# Reading a minibinder's interface with a bacterial acylphosphatase

Target, a bacterial acylphosphatase: MKQYHIIVSGIVQGVGFRYFTLLTAKDYDIHGWVRNLVNGDVEIVAQGTEEALDHFLGKIRIGPKYSRINHVEVNTQVATEYKNFTIK

Starting binder, 94 residues: SEELAKKIREKFKESKDAIKNGDFEKAKKILKEIVELSGDNEELYDILADGVNFILGKIKEVESKEDLSEKEKAEEVSKIVNLAIELLDQLLKQ

The two are predicted to dock like this:
Amino acid sequence: MKQYHIIVSGIVQGVGFRYFTLLTAKDYDIHGWVRNLVNGDVEIVAQGTEEALDHFLGKIRIGPKYSRINHVEVNTQVATEYKNFTIK
Amino acid sequence: SEELAKKIREKFKESKDAIKNGDFEKAKKILKEIVELSGDNEELYDILADGVNFILGKIKEVESKEDLSEKEKAEEVSKIVNLAIELLDQLLKQ
């Protein structure tokens, strides 16, 4: 069980990114949350197996149809308890 | 406002009906009208644009898939619209 803190920068708000992230998290059994930041970035906390997180990140780096991703920053966190994946 | 929230929900349902009938062009038109309902409200615009653009992106994706029947395309998009309506309702209540 691993947990990542992820910041996605680019044209990533208002393009369905939060919805895309939730759907992707359900597909790979990722728990955590996603939210829009005031600075225009999208923030994700993702918890799962290392293999599931690798697949999840691969999809996040692609993003939904109308997004344009400039940078994805990933940092490891100490895992906490998440029972589902939510949009904040 | 409560009245605006009802109008937004009705427009999403209209777009879903158009999708179920296979009329993706009508669905796209209705979806774009939804974003305009935000007026000058930046927070509402953000919520509506996120949901609408997710659905529009899925429509564009399935339109390019030659292997799917019209019925299968409608089913794929309808699932996404249902999810978007649920999540949009949650975000509007926050």
């Amino acid at each position: 069980m691993k947990q990542y803190h992820i910041i996605v920068s680019g044209i990533v708000q208002g393009v369905g990114f939060r919805y895309f992230t939730l759907l992707t998290a359900k597909d790979y059994d990722i728990h955590g949350w996603v939210r829009n930041l005031v600075n225009g970035d999208v923030e994700i906390v993702a918890q799962g197996t290392e293999e599931a997180l690798d697949h999840f990140l691969g999809k996040i780096r692609i993003g939904p149809k109308y997004s344009r991703i400039n940078h994805v920053e990933v940092n490891t966190q100490v895992a906490t308890e998440y029972k589902n994946f939510t949009i904040k | 406002s409560e009245e605006l929230a009802k109008k937004i929900r009705e427009k999403f349902k209209e777009s879903k009906d158009a999708i179920k009938n296979g009329d993706f062009e009508k669905a796209k038109k209705i979806l774009k009208e939804i974003v305009e309902l935000s007026g000058d409200n930046e927070e509402l615009y953000d919520i509506l644009a996120d949901g609408v653009n997710f659905i529009l992106g899925k429509i564009k994706e399935v339109e390019s898939k030659e292997d799917l029947s019209e019925k299968e395309k409608a089913e794929e998009v309808s699932k996404i619209v249902n999810l978007a309506i649920e999540l949009l309702d949650q975000l509007l209540k926050q």

The site on the target includes a loop at Gly14 to Gly16, the following helix with Arg18, Tyr19, Phe20, Leu22 and Leu23, and a second loop bearing Lys65 and Tyr66. Its Asn36 and Ile87 lie nearby. The binder meets this surface with helices 3 and 4.

All structures and effects on binding here come from prediction, so they are plausible estimates and not measurements. Each step makes one mutation in the reference, the best design so far.

## Helix 4 at the target's Tyr19

Q: What does A84V do to the starting binder?

A: It is predicted to stabilize the complex and becomes the reference. In helix 4, Ala84 only grazes the target's Tyr19, whereas valine rests against it. The extra methyl groups probably fill a gap beside the ring.

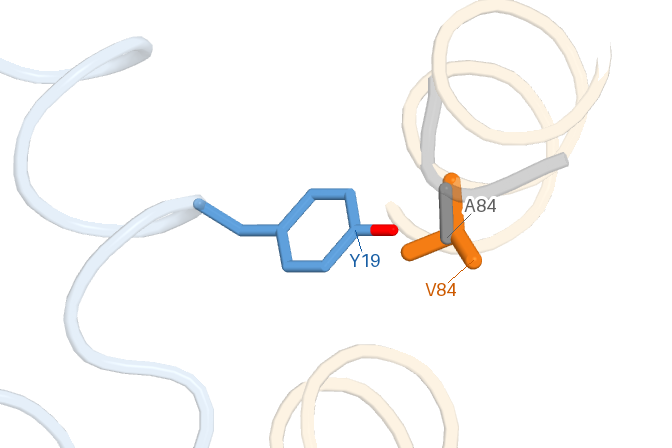
A84V beside the target's Tyr19, with the old side chain gray, the new one orange and target residues blue. In every panel, a dashed line is a polar contact in that particular model; the discussion ignores those that don't recur across predictions.

## Helix 3 at the Lys65 and Tyr66 loop

Q: How does G57Q fare?

A: The mutant is expected to be a much weaker binder and is dropped. Gly57, in helix 3, lies just within reach of the target's Lys65 and Tyr66. Glutamine may be too large for the space, but the mutant has no reliably modelled pose, so its contacts cannot confirm this.

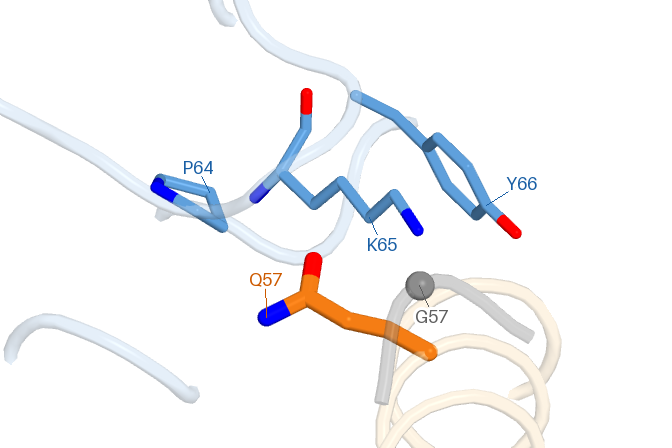
G57Q with the target's Pro64, Lys65 and Tyr66.

Q: What follows from reversing a charge with K60D?

A: This mutation is predicted to stabilize the complex greatly and joins A84V in the reference. Lys60 lay against the target's Lys65 and Tyr66. Aspartate keeps the Tyr66 contact and adds a hydrogen bond to it, while the binder's Asn53 and Leu56 also settle against that residue. Removing a positive charge beside Lys65 may help too.

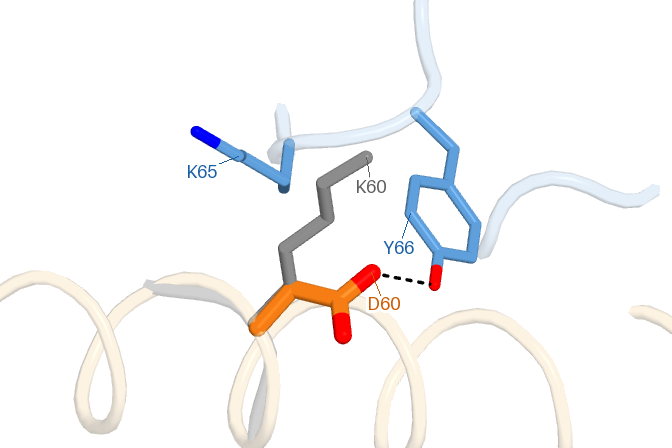
K60D with the target's Lys65 and Tyr66.

## Position 84 in helix 4

Q: With Asp60 in place, what is the effect of V84A?

A: The reversion is predicted to destabilize the complex, so Val84 stays. Alanine again hardly reaches the target's Tyr19. New contacts, from the binder's Phe54 to Leu23 and Glu61 to Lys65, apparently do not compensate.

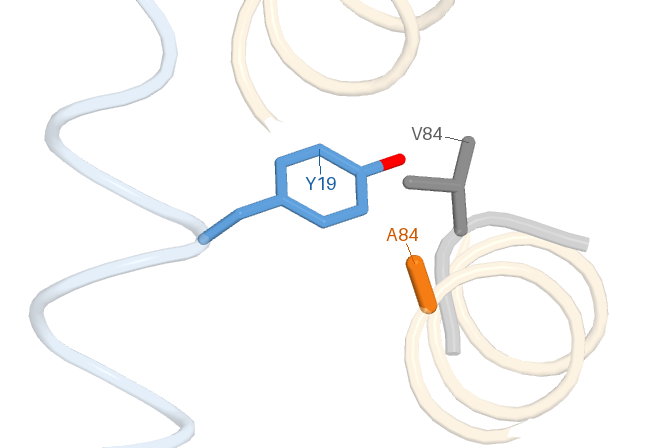
V84A beside the target's Tyr19.

## Helix 3 along the Gly14 loop and Tyr66

Q: What happens with N53T?

A: A weaker binder is expected, and Asn53 is kept. Both side chains touch the target's Val15 and Tyr66, but only asparagine hydrogen-bonds to the Gly14 backbone. Threonine is probably too short to do so. The binder's Asp50 also loses some of its hold on this loop.

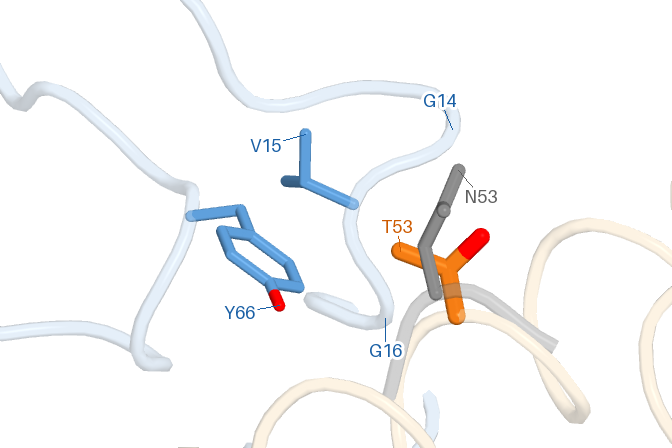
N53T with the target's Gly14, Val15, Gly16 and Tyr66.

Q: How does an aromatic ring, L56Y, compare?

A: It is predicted to destabilize the complex and is not retained. Leucine and tyrosine both lean on the target's Tyr66, so the local contact does not explain the result. The binder's Asp50 loses contacts with Gly14 and Gly16, hinting that the larger ring shifts the helix.

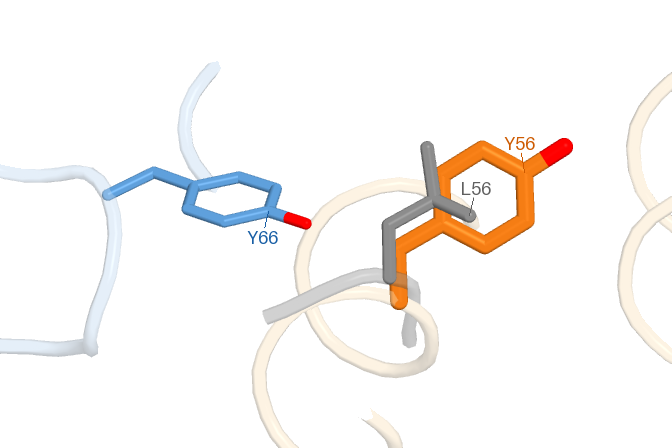
L56Y beside the target's Tyr66.

Q: D50E keeps the charge and adds one methylene. What is the outcome?

A: The design is expected to be a far weaker binder, so Asp50 remains. Aspartate hydrogen-bonds to the backbone of the target's Val15, Gly16 and Phe17 and forms a salt bridge with Arg18. Glutamate keeps the salt bridge but bonds to the Phe17 and Arg18 backbone, giving up Val15 and Gly16. Backbone amides at the start of a helix often cradle an anion, and the longer side chain seems to overshoot this cradle.

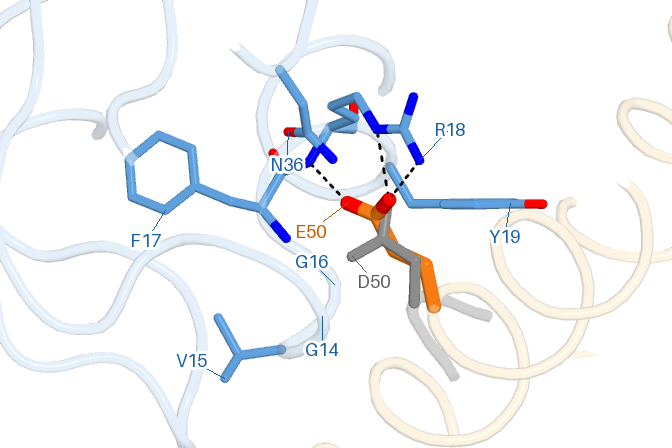
D50E with the target's Gly14 to Tyr19 and Asn36.

## Helix 4 across the target's helix

Q: What does L87V change?

A: It is predicted to stabilize the complex and enters the reference. The binder's Leu87 touched the target's Tyr19 and Leu22, while valine touches Tyr19 and the target's own Ile87. The binder's Leu83 now reaches Leu22, and its Ile47 gains a backbone hydrogen bond to Tyr19. A smaller side chain may let the helices seat better, despite lost hydrogen bonds from Asp46 to the target's Asn36 and from Asp50 to its Phe17.

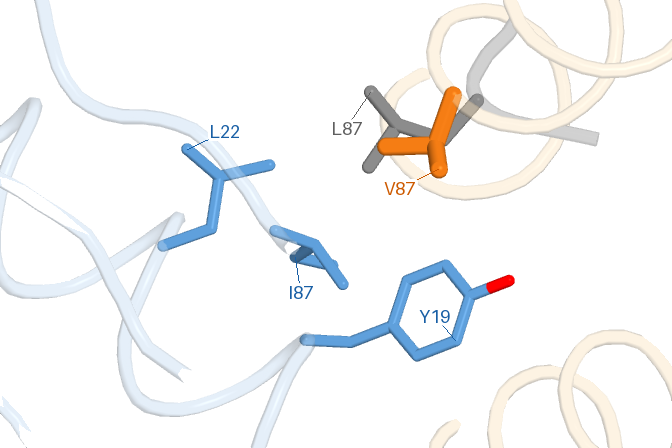
L87V with the target's Tyr19, Leu22 and Ile87.

Q: And V87R at the same position?

A: This mutant is expected to be a weaker binder, and valine stays. Arginine keeps valine's partners and even hydrogen-bonds to the backbone of the target's Ile87. However, the Ile47 bond to Tyr19 disappears, as does the binder's Leu83 contact with Lys26. A long, charged side chain seems to suit this nonpolar spot less well.

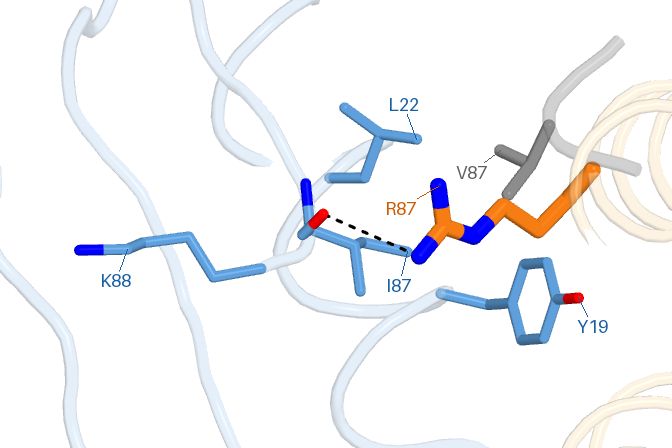
V87R with the target's Tyr19, Leu22, Ile87 and Lys88.

Q: How does swapping isomers with L83I turn out?

A: The swap is predicted to destabilize the complex and is discarded. The binder's Leu83 spans the target's Leu22, Leu23 and Lys26, but isoleucine meets only Leu23. Branching closer to the backbone probably limits its reach.

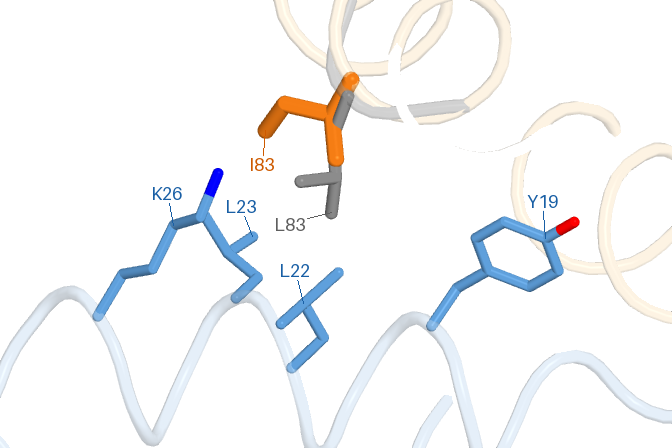
L83I with the target's Tyr19, Leu22, Leu23 and Lys26.

## Helix 3 at the target's Arg18

Q: What comes of D46I?

A: Predicted stability is essentially unchanged, and the reference keeps Asp46. Aspartate forms a salt bridge and a backbone hydrogen bond with the target's Arg18, whereas isoleucine only brushes Gln13, Gly14 and Asn36. The binder's Ala49 and Asp50 gain contacts with Gly14, which may offset the loss.

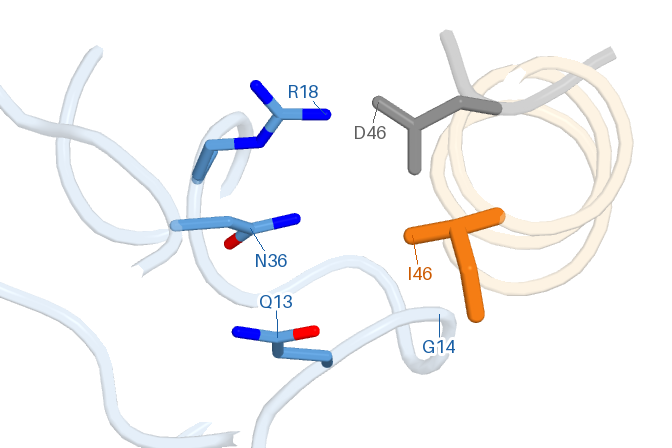
D46I with the target's Gln13, Gly14, Arg18 and Asn36.

## Positions 57 and 60 in helix 3

Q: What is the result of G57V?

A: A much weaker binder is expected, so glycine stays. Valine presses on the target's Lys65 and Tyr66, which glycine scarcely touches. Meanwhile the binder's Phe54 loses Pro64 and its Leu56 loses Tyr66, suggesting that the added bulk props the surfaces apart.

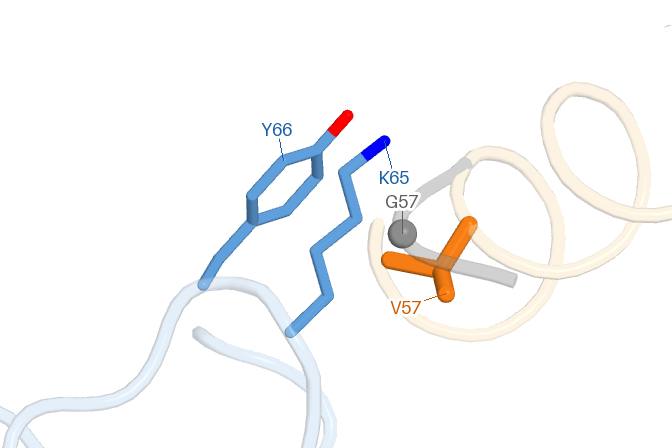
G57V with the target's Lys65 and Tyr66.

Q: What if D60G removes a side chain?

A: That is predicted to destabilize the complex severely, and Asp60 is retained. Glycine loses both the hydrogen bond and the packing with the target's Tyr66, leaving a faint contact with Lys65. Since glycine carries no charge, aspartate's advantage over lysine probably goes beyond relieving repulsion. Glycine may also loosen the helix.

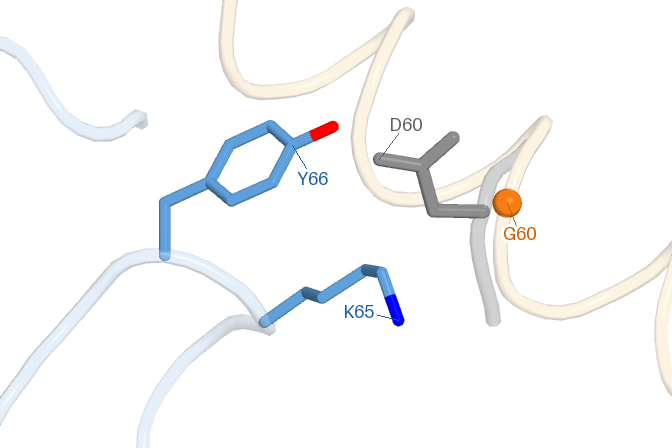
D60G with the target's Lys65 and Tyr66.

## Position 86 in helix 4

Q: How does neutralizing a charge with E86Q compare?

A: The mutant is expected to bind about as well as the reference and is not carried forward. The binder's Glu86 only skims the target's Lys26, and glutamine makes no persistent contact. This position appears peripheral.

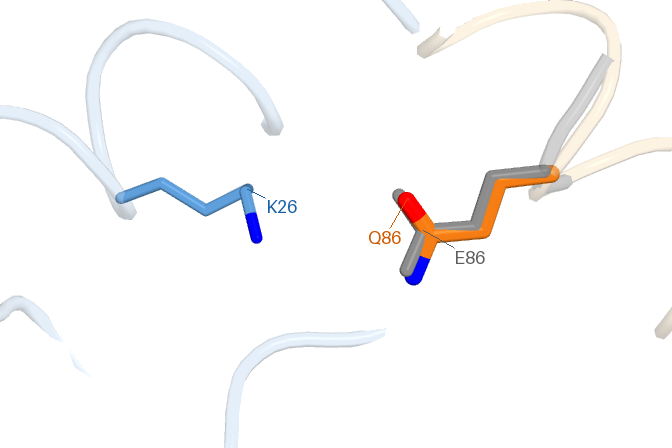
E86Q near the target's Lys26.

## Alanine in helices 3 and 4

Q: What does a single methyl group, G57A, do?

A: It is predicted to destabilize the complex, though less than valine or glutamine, and is left out. Alanine touches the target's Tyr66, and the binder's Asp60 gains a salt bridge with Lys65. Yet Phe54 loses the target's Pro64 and Ile47 its bond to Tyr19. Even a methyl group seems to crowd this close approach.

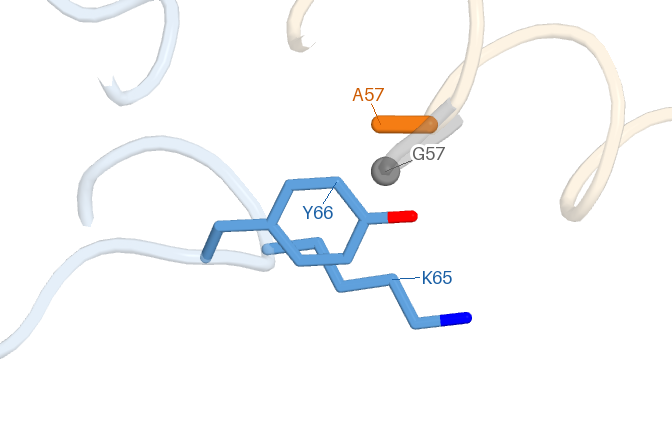
G57A with the target's Lys65 and Tyr66.

Q: How does V84A behave alongside Val87?

A: It is again expected to give a weaker binder, so Val84 is kept. Packing from position 84 on the target's Tyr19 fades, and the binder's Leu83 loses Leu22 and Lys26. The binder's Leu91 now reaches Tyr19, apparently without making up the difference.

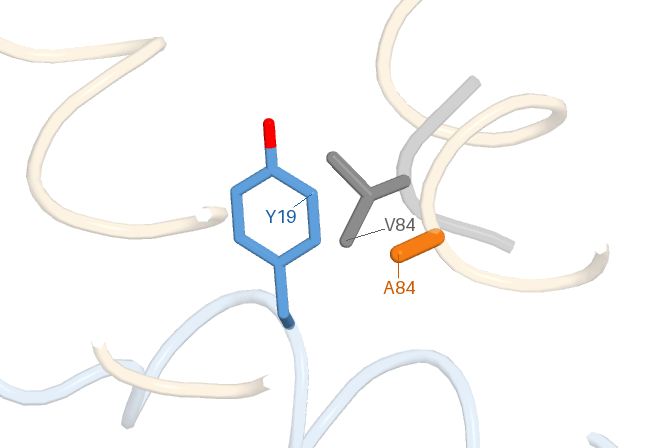
V84A beside the target's Tyr19.

## What the target wants from a binder

The best design carries K60D + A84V + L87V. It has a confidently modelled interface and is expected to be a much stronger binder than the start.

Its sequence: SEELAKKIREKFKESKDAIKNGDFEKAKKILKEIVELSGDNEELYDILADGVNFILGKIDEVESKEDLSEKEKAEEVSKIVNLVIEVLDQLLKQ

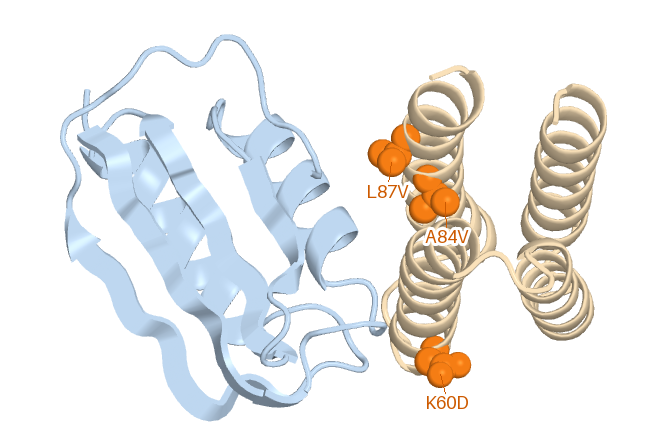
The whole final complex, with the target pale blue, the binder pale orange and the side chains that differ from the start as orange spheres.

On helix 3, the predictions favor short polar side chains with a precise reach: Asp50 for the target's Val15 and Gly16 backbone and Arg18, Asn53 for its Gly14, and Asp60 for its Tyr66. Position 57 does best as glycine, with leucine at 56 against Tyr66. The binder's Phe54, never varied, covers the target's Tyr19, Phe20 and Leu23.

On helix 4, they favor valines at 84 and 87 against the target's Tyr19, and leucine at 83 across its Leu22, Leu23 and Lys26. Binder positions 46 and 86 each tolerate the one substitution tried.

The predictions argue most strongly against bulk at 57, glutamate at 50, and lysine or glycine at 60. They also disfavor threonine at 53, tyrosine at 56, isoleucine at 83, alanine at 84 and the longer leucine or arginine at 87.